A tyrosine at the very end of the target chain marks this site, which also takes in several strands, an acidic loop and an arginine-bearing helix. The target is a DUF3768 domain-containing protein from Pseudomonadota, and the binder is a nanobody.

Target sequence: MSQPSQQSADRAERIDRIAALNDSLRRSIYSPGRNQIVMTAGVVALVGDVSLFRGFRRRAEILRTVRNYDSFNSDNDPLGEHDFGRFEYESAVLYWKIDYYDLELAWGSPDPANPDVTTRVLTILLAEEY

Starting nanobody: EVQLVESGGRLVRTGGSLRLSCAASGFTGSIVKTGWFRQAPGKEREVVAAIGSDNGLSWHADFVKGRFTISRDNAKNTVYLQMNSLKPEDTAVYYCAAWLIGPDGTLKAYWGQGTQVTVSS

The predicted pose of the binder on its target:
Amino acid sequence: MSQPSQQSADRAERIDRIAALNDSLRRSIYSPGRNQIVMTAGVVALVGDVSLFRGFRRRAEILRTVRNYDSFNSDNDPLGEHDFGRFEYESAVLYWKIDYYDLELAWGSPDPANPDVTTRVLTILLAEEY
Amino acid sequence: EVQLVESGGRLVRTGGSLRLSCAASGFTGSIVKTGWFRQAPGKEREVVAAIGSDNGLSWHADFVKGRFTISRDNAKNTVYLQMNSLKPEDTAVYYCAAWLIGPDGTLKAYWGQGTQVTVSS
């Protein structure tokens, strides 16, 4: 099996590593560890009172949809980063996105491929909030 | 009509520096992300760097880390690529691309026509 050039191998490995870390956070949406899962005020309002069945159901369905998201292609994820997705829920258009911060959430991550120096924040938001 | 116009590509010597610009116009909706790509003769197009439009977070491909820096000026709808310590292997046509949310809420990519960078030994 031929090896790609060192430059090509390094590029592929880094992008794949970022995507794997993003997938890991998204698939572990209920247990993000030191990363964060955030719903915006618009999404919270869409969900409603989670102590009621409707609110509990809506939150669960939204989180499950994000956790199971796998609709990446060259048009909507041209970098191969797996950091942004669009879905519909009960006639609303929503997005989820992952941003990379340093450990203090003060600045951007110095290396998004390195989880030891990165805090990932996955945000679920209404399209109109974007 | 959406237009992305790259500029700044030229011939430079190894070790030299160059700044590319990508000016965006003619769009409606929101720009989500802007990126720089390159394509050398006989090679596939590859990502160089990208920057998020709302929070300014950026990243760079490993093969340009420490040498190239992406930045933006939202007032001018312009994204820059500062290229330092240029090497002959950086010779390529450089394209900018922008991902926009259209009226239907769908993310679409738009591409510039490219600017040639040539690095001589």

All structures and binding outcomes here are computer predictions, with nothing measured. Numbering runs sequentially along each chain, without an antibody scheme. Each variant is built on the incumbent, the best design so far.

## Variant 1

S30→V, V32→W and K33→R all fall in CDR1. Binder S30 grazes target Y130, V32 rests against it, and K33 forms salt bridges with target E81 and D83. For this variant, the predicted strength of binding shrinks, and the starting design stays.

No reliable pose emerges, so contacts cannot explain the loss or assign it to one mutation.

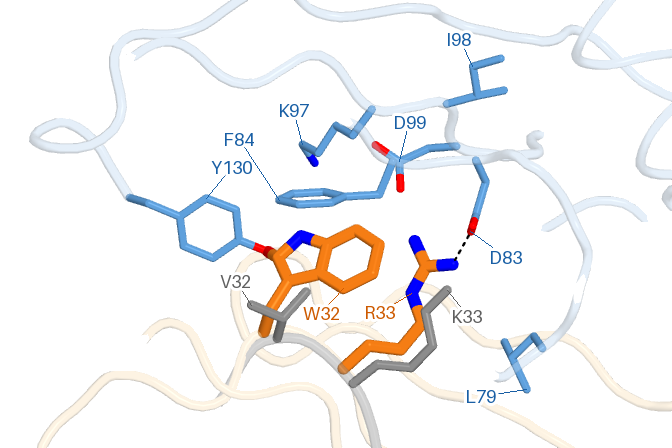
K33→R and V32→W near target D83, F84 and Y130, with old side chains gray, new ones orange and target residues blue. Here and below, any dashes link polar atoms that lie close in one sampled model; the description keeps to bonds found in a majority of the models.

## Variant 2

Let's talk about S30→I and G52→W. Binder S30 only brushes target Y130, and G52 in CDR2 has no lasting contact. The pair is predicted to help binding and is carried forward.

I30 still only brushes the tyrosine, while W52 lies against target F84 and K97. Binder W59 also gains a hydrogen bond to target E81. Filling space left by glycine plausibly helps, though neither mutation is tested alone.

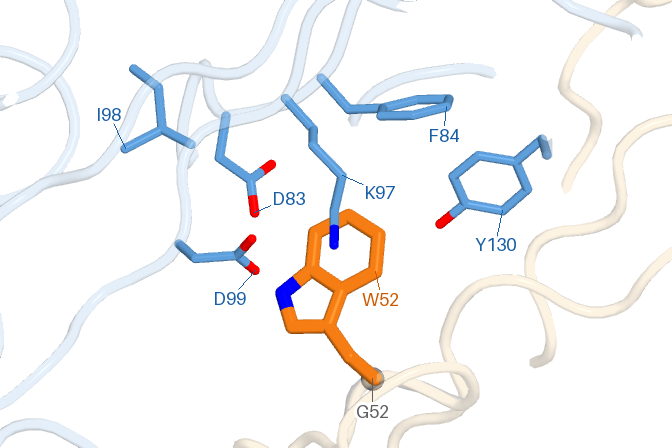
G52→W with target D83, F84, K97 and D99.

## Variant 3

L57→H changes a CDR2 leucine that lies against target D99 and Y101. With the incumbent as reference, modelled affinity decreases, so leucine stays.

H57 keeps target Y101 but trades D99 for G108, and binder W59 loses its packing against target E81. A rigid, polar ring may fit poorly here and disturb its neighbour.

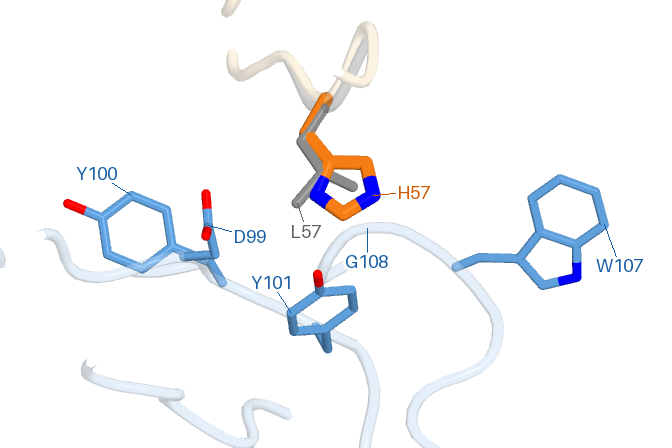
L57→H with target D99, Y101 and G108.

## Variant 4

W52→R comes with L100→F and G105→L in CDR3. Binder W52 contacts target F84 and K97, L100 has no steady partner, and G105 hydrogen-bonds through its backbone to target R86 and Y95. The set is predicted to be beneficial for binding and becomes the incumbent.

R52 forms salt bridges with target D83 and D99 and a hydrogen bond to the I98 backbone, despite the positive K97 nearby. Binder L105 keeps the backbone bonds and adds packing against target V93 and A127, while F100 finds no partner. Both charge pairing and added nonpolar contact could contribute.

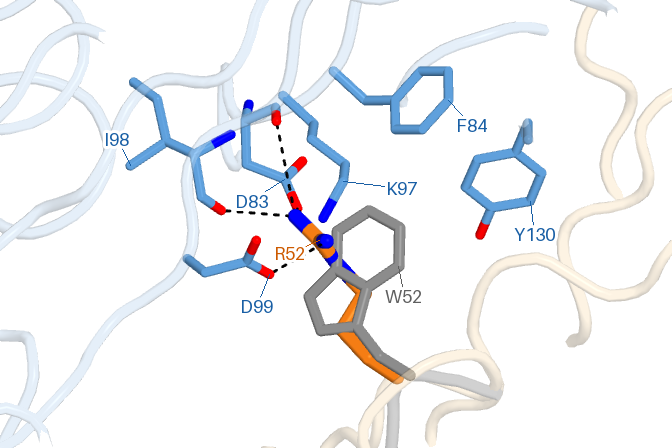
W52→R with target D83, K97, I98 and D99.

## Variant 5

Consider K33→R with L57→Y. Binder K33 touches target L79 and pairs with E81 and D83, while L57 rests on target D99 and Y101. The combination worsens computed binding and is dropped.

R33 keeps both salt bridges but loses L79, and Y57 shifts to target Y100. Binder D54 and N55 lose their bonds to target K97 and D99, suggesting that one or both larger side chains displace CDR2.

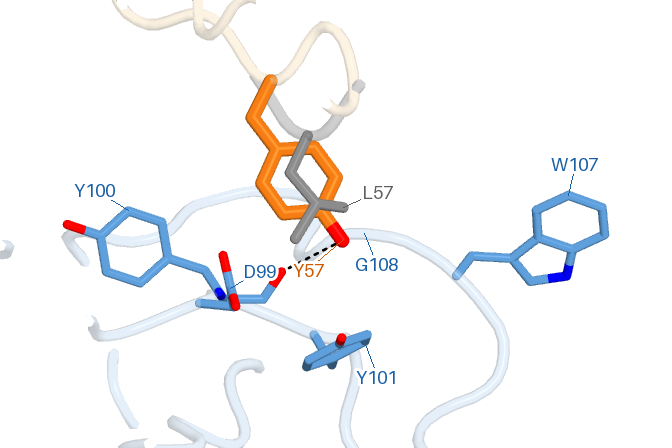
L57→Y with target D99, Y100 and Y101.

## Variant 6

Today's mutation is W59→F in CDR2. The tryptophan sits against target I15, I18 and P112 and hydrogen-bonds to E81. Predicted call: it reduces binding, so W59 stays.

Of those partners, F59 retains only I15, and binder L57 loses its packing too. Phenylalanine is smaller and has no ring NH, so the site probably uses both the reach and the hydrogen-bond donor of tryptophan.

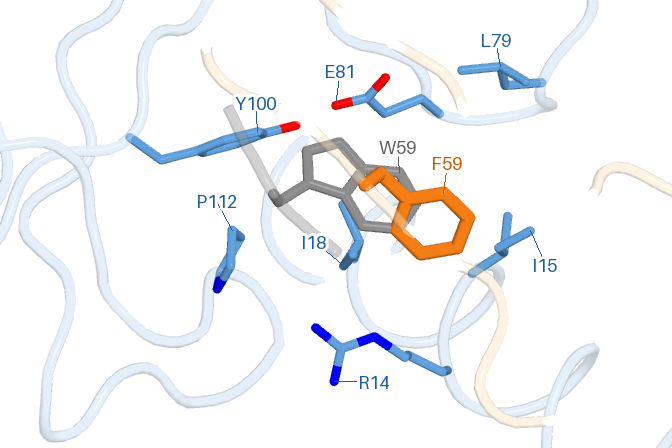
W59→F with target I15, I18, E81 and P112.

## Variant 7

R52→H and S58→N both alter CDR2. Binder R52 engages target D83, D99 and the I98 backbone, whereas S58 has no regular contact. For this variant, the expected strength of binding shrinks, and the incumbent holds.

H52 makes a hydrogen bond to target E81 in place of those interactions, and N58 remains unengaged. Short and mostly neutral, histidine likely cannot span the acids as arginine does, although an effect of N58 is not excluded.

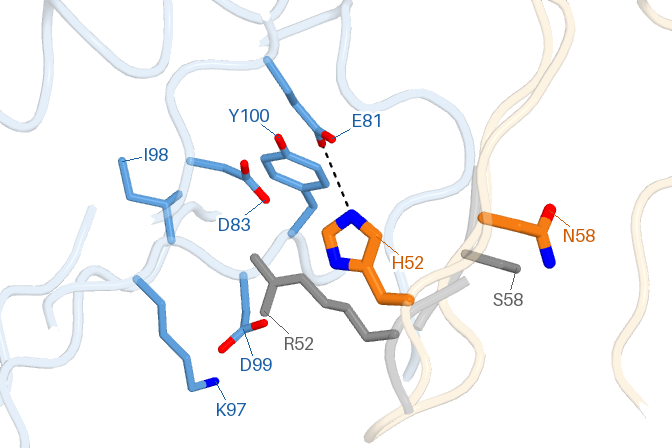
R52→H and S58→N with target E81, D83, I98 and D99.

## Variant 8

Let's talk about W99→L, at a CDR3 tryptophan that leans on target P78 and L79. It is predicted to help binding greatly, and it joins the incumbent.

L99 nestles against target N76 and P78, and binder L107 gains contact with target G85 and R86. The smaller side chain may let CDR3 settle more closely onto the target, improving packing beyond the mutated position.

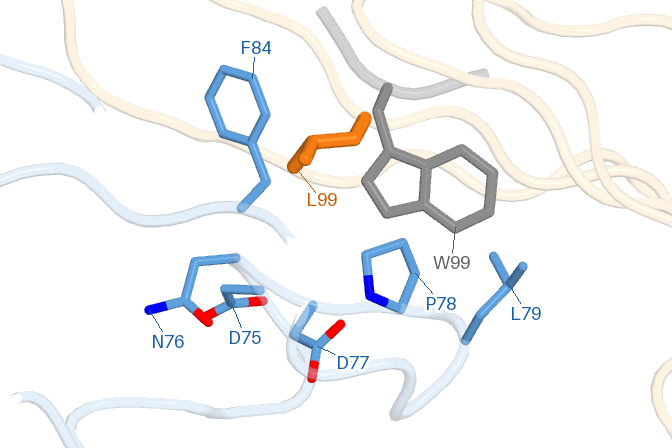
W99→L with target N76, P78 and L79.

## Variant 9

L99→Y, T106→E and K108→N all alter CDR3. Binder L99 contacts target N76 and P78, while T106 and K108 skim target R86 and D75, respectively. Relative to the incumbent, the set is predicted to be highly detrimental to binding and is discarded.

E106 gains a salt bridge to target R86, and N108 still skims D75. However, Y99 loses target N76, and binder L107 loses target G85 and R86. Restoring a large ring at 99 may undo the closer fit, though the charge changes could also matter.

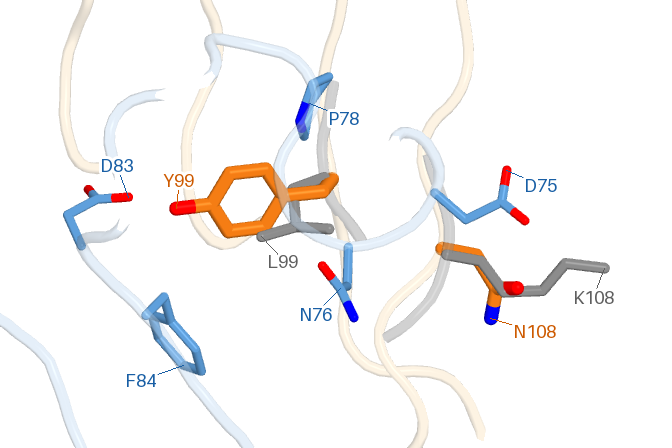
L99→Y and K108→N with target D75, N76 and P78.

## Variant 10

Consider A50→L and D54→L in CDR2. Binder A50 hardly reaches target L79, while D54 pairs with target K97, touches Y130 and lies near the like-charged D99. Together the mutations worsen modelled binding, and neither is kept.

L50 now packs against target L79, but L54 has no stable contact, and binder N55 loses its hydrogen bond to target D99. The lost polar interactions may outweigh the new packing.

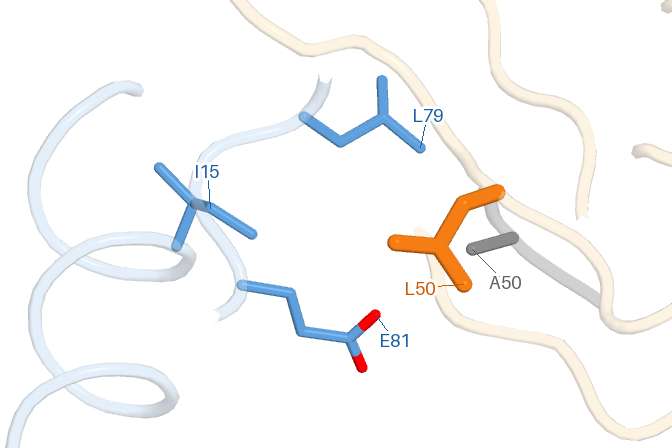
A50→L with target I15, L79 and E81.

## Variant 11

Today's pair is V32→I and L57→G. Binder V32 touches target F84 and Y130, and L57 touches target D99 and Y101. Predicted call: binding is about unchanged, and the incumbent stays.

I32 keeps both aromatic partners, while G57 loses contact. The leucine's packing therefore seems dispensable, unless isoleucine at 32 compensates for it.

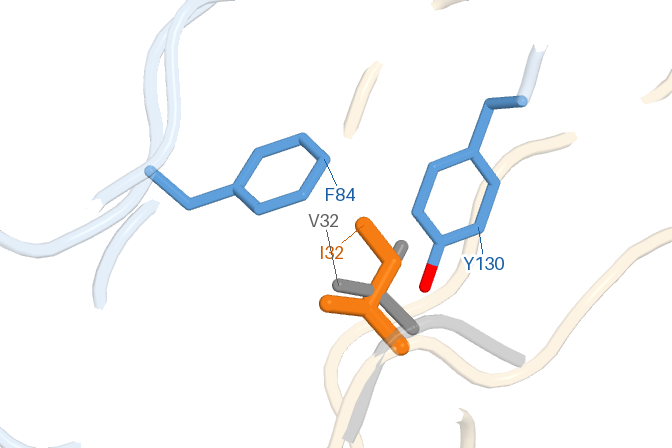
V32→I with target F84 and Y130.

## Variant 12

K33→E reverses the charge of the CDR1 lysine that bridges target E81 and D83. For this variant, the computed strength of binding shrinks sharply, and lysine stays.

The complex cannot be placed with confidence, so new contacts are unknown. The likely cause is electrostatic, since a glutamate here would give up the salt bridges and face acids that repel it.

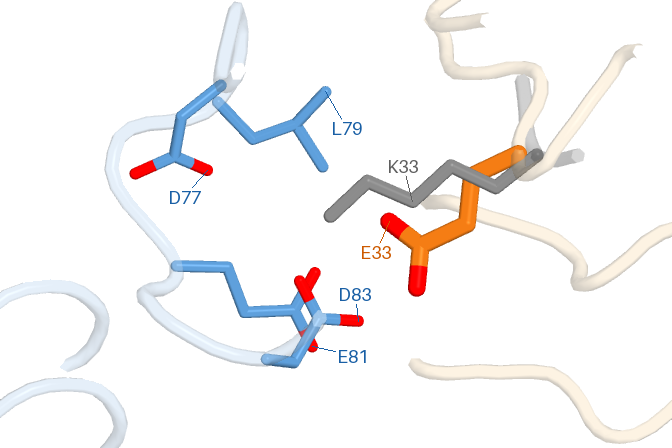
K33→E laid onto the incumbent's pose, with target D77, L79, E81 and D83.

## Variant 13

Let's talk about K33→N with L105→M. Binder K33 pairs with target E81 and D83, and L105 contacts target V93 and A127 while its backbone bonds to R86 and Y95. The pair is predicted to hurt binding severely and is dropped.

There is no dependable pose to inspect. Neutral asparagine cannot form salt bridges, which fits a need for lysine at 33, but methionine may share the blame.

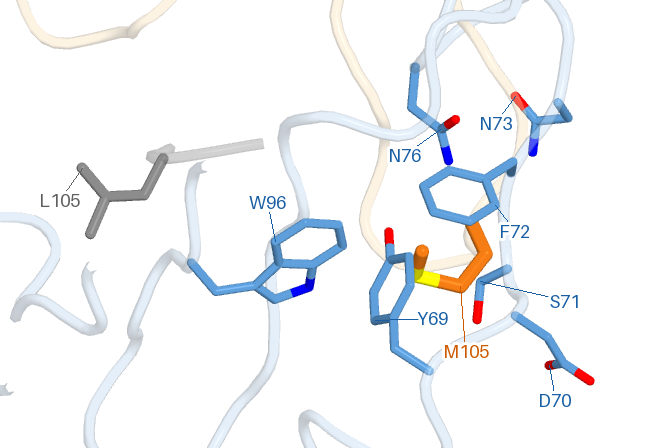
L105→M laid onto the incumbent's pose, with target Y69, F72, N76 and W96.

## Variant 14

L57→I is paired with A109→G in CDR3. Binder L57 lies on target D99 and Y101, while A109 touches target D75 and P78 and shares a backbone hydrogen bond with D75. Predicted affinity is roughly maintained, and the incumbent is unchanged.

I57 contacts target Y100, Y101 and G108. Binder G109 loses its packing but keeps the hydrogen bond, which needs no side chain. Small gains and losses may cancel.

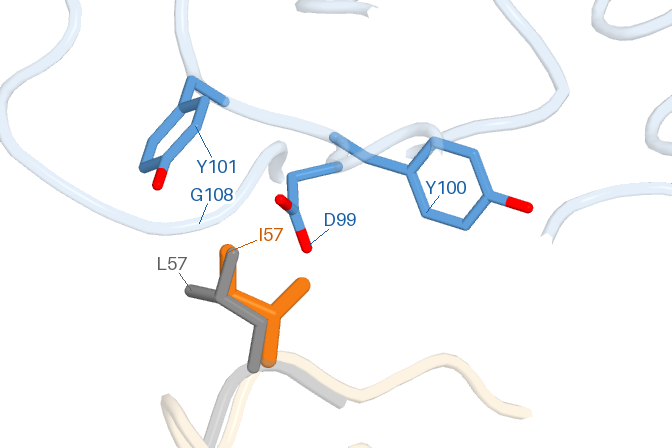
L57→I with target D99, Y100, Y101 and G108.

## Variant 15

D54→G, W59→R and L99→F come together. Binder D54 pairs with target K97, W59 sits among target I15, I18, E81, Y100 and P112, and L99 meets target N76 and P78. The set is expected to be strongly detrimental to binding and is not kept.

No trustworthy pose is available to explain why. Each position has already been altered in a losing variant, so a lost salt bridge, a charge in largely nonpolar surroundings and a ring at 99 are all plausible causes.

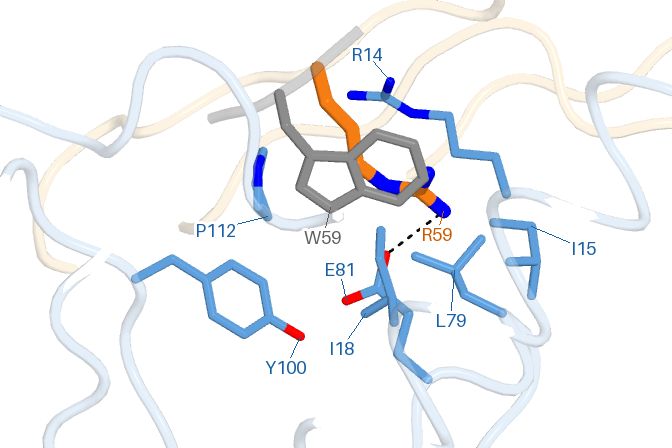
W59→R with target I15, I18, E81, Y100 and P112.

## Variant 16

Consider I30→V, I101→F and T106→N. Binder I30 now rests on target Y130, I101 in CDR3 touches target Y95 and Y130, and T106 grazes target R86. The set leaves predicted binding about where it is and is not adopted.

V30 and F101 keep the same partners, and N106 adds a hydrogen bond to target R86 without evident net benefit. The surface around target Y130 appears to accept nonpolar side chains of several sizes.

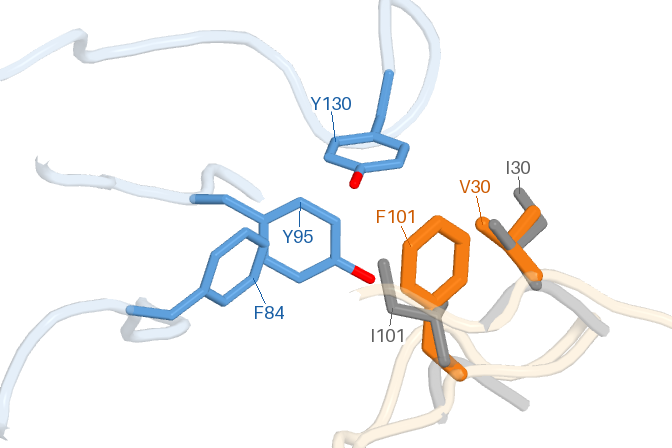
I101→F and I30→V with target F84, Y95 and Y130.

The best design overall is variant 8, predicted to bind far better than the start. It carries S30→I, G52→R (by way of tryptophan), W99→L, L100→F and G105→L.

Final nanobody: EVQLVESGGRLVRTGGSLRLSCAASGFTGIIVKTGWFRQAPGKEREVVAAIRSDNGLSWHADFVKGRFTISRDNAKNTVYLQMNSLKPEDTAVYYCAALFIGPDLTLKAYWGQGTQVTVSS

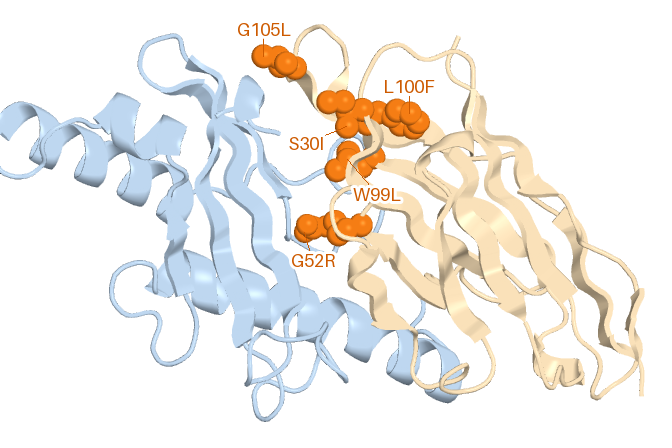
The whole final complex, with the target pale blue, the binder pale orange and side chains that differ from the start as orange spheres.

Against this target, the predictions favor long, positive side chains facing the acids: lysine at binder position 33 for target E81 and D83, and arginine at 52 for target D83 and D99. They favor tryptophan at 59, which covers target I15, I18 and P112 while hydrogen-bonding to E81, and leucine at 99 against target N76 and P78, the clearest gain from a single mutation. Binder L105 and D54 also belong to the favored interface, though their evidence comes only from combined mutations.

Modest nonpolar swaps at binder positions 30, 32 and 101 appear tolerated around target Y130, as do glycine and isoleucine at 57. The predictions argue against replacing binder K33 or W59 and against rings at 57 or 99. They also give no reason to trade established contacts for a new salt bridge or patch of packing.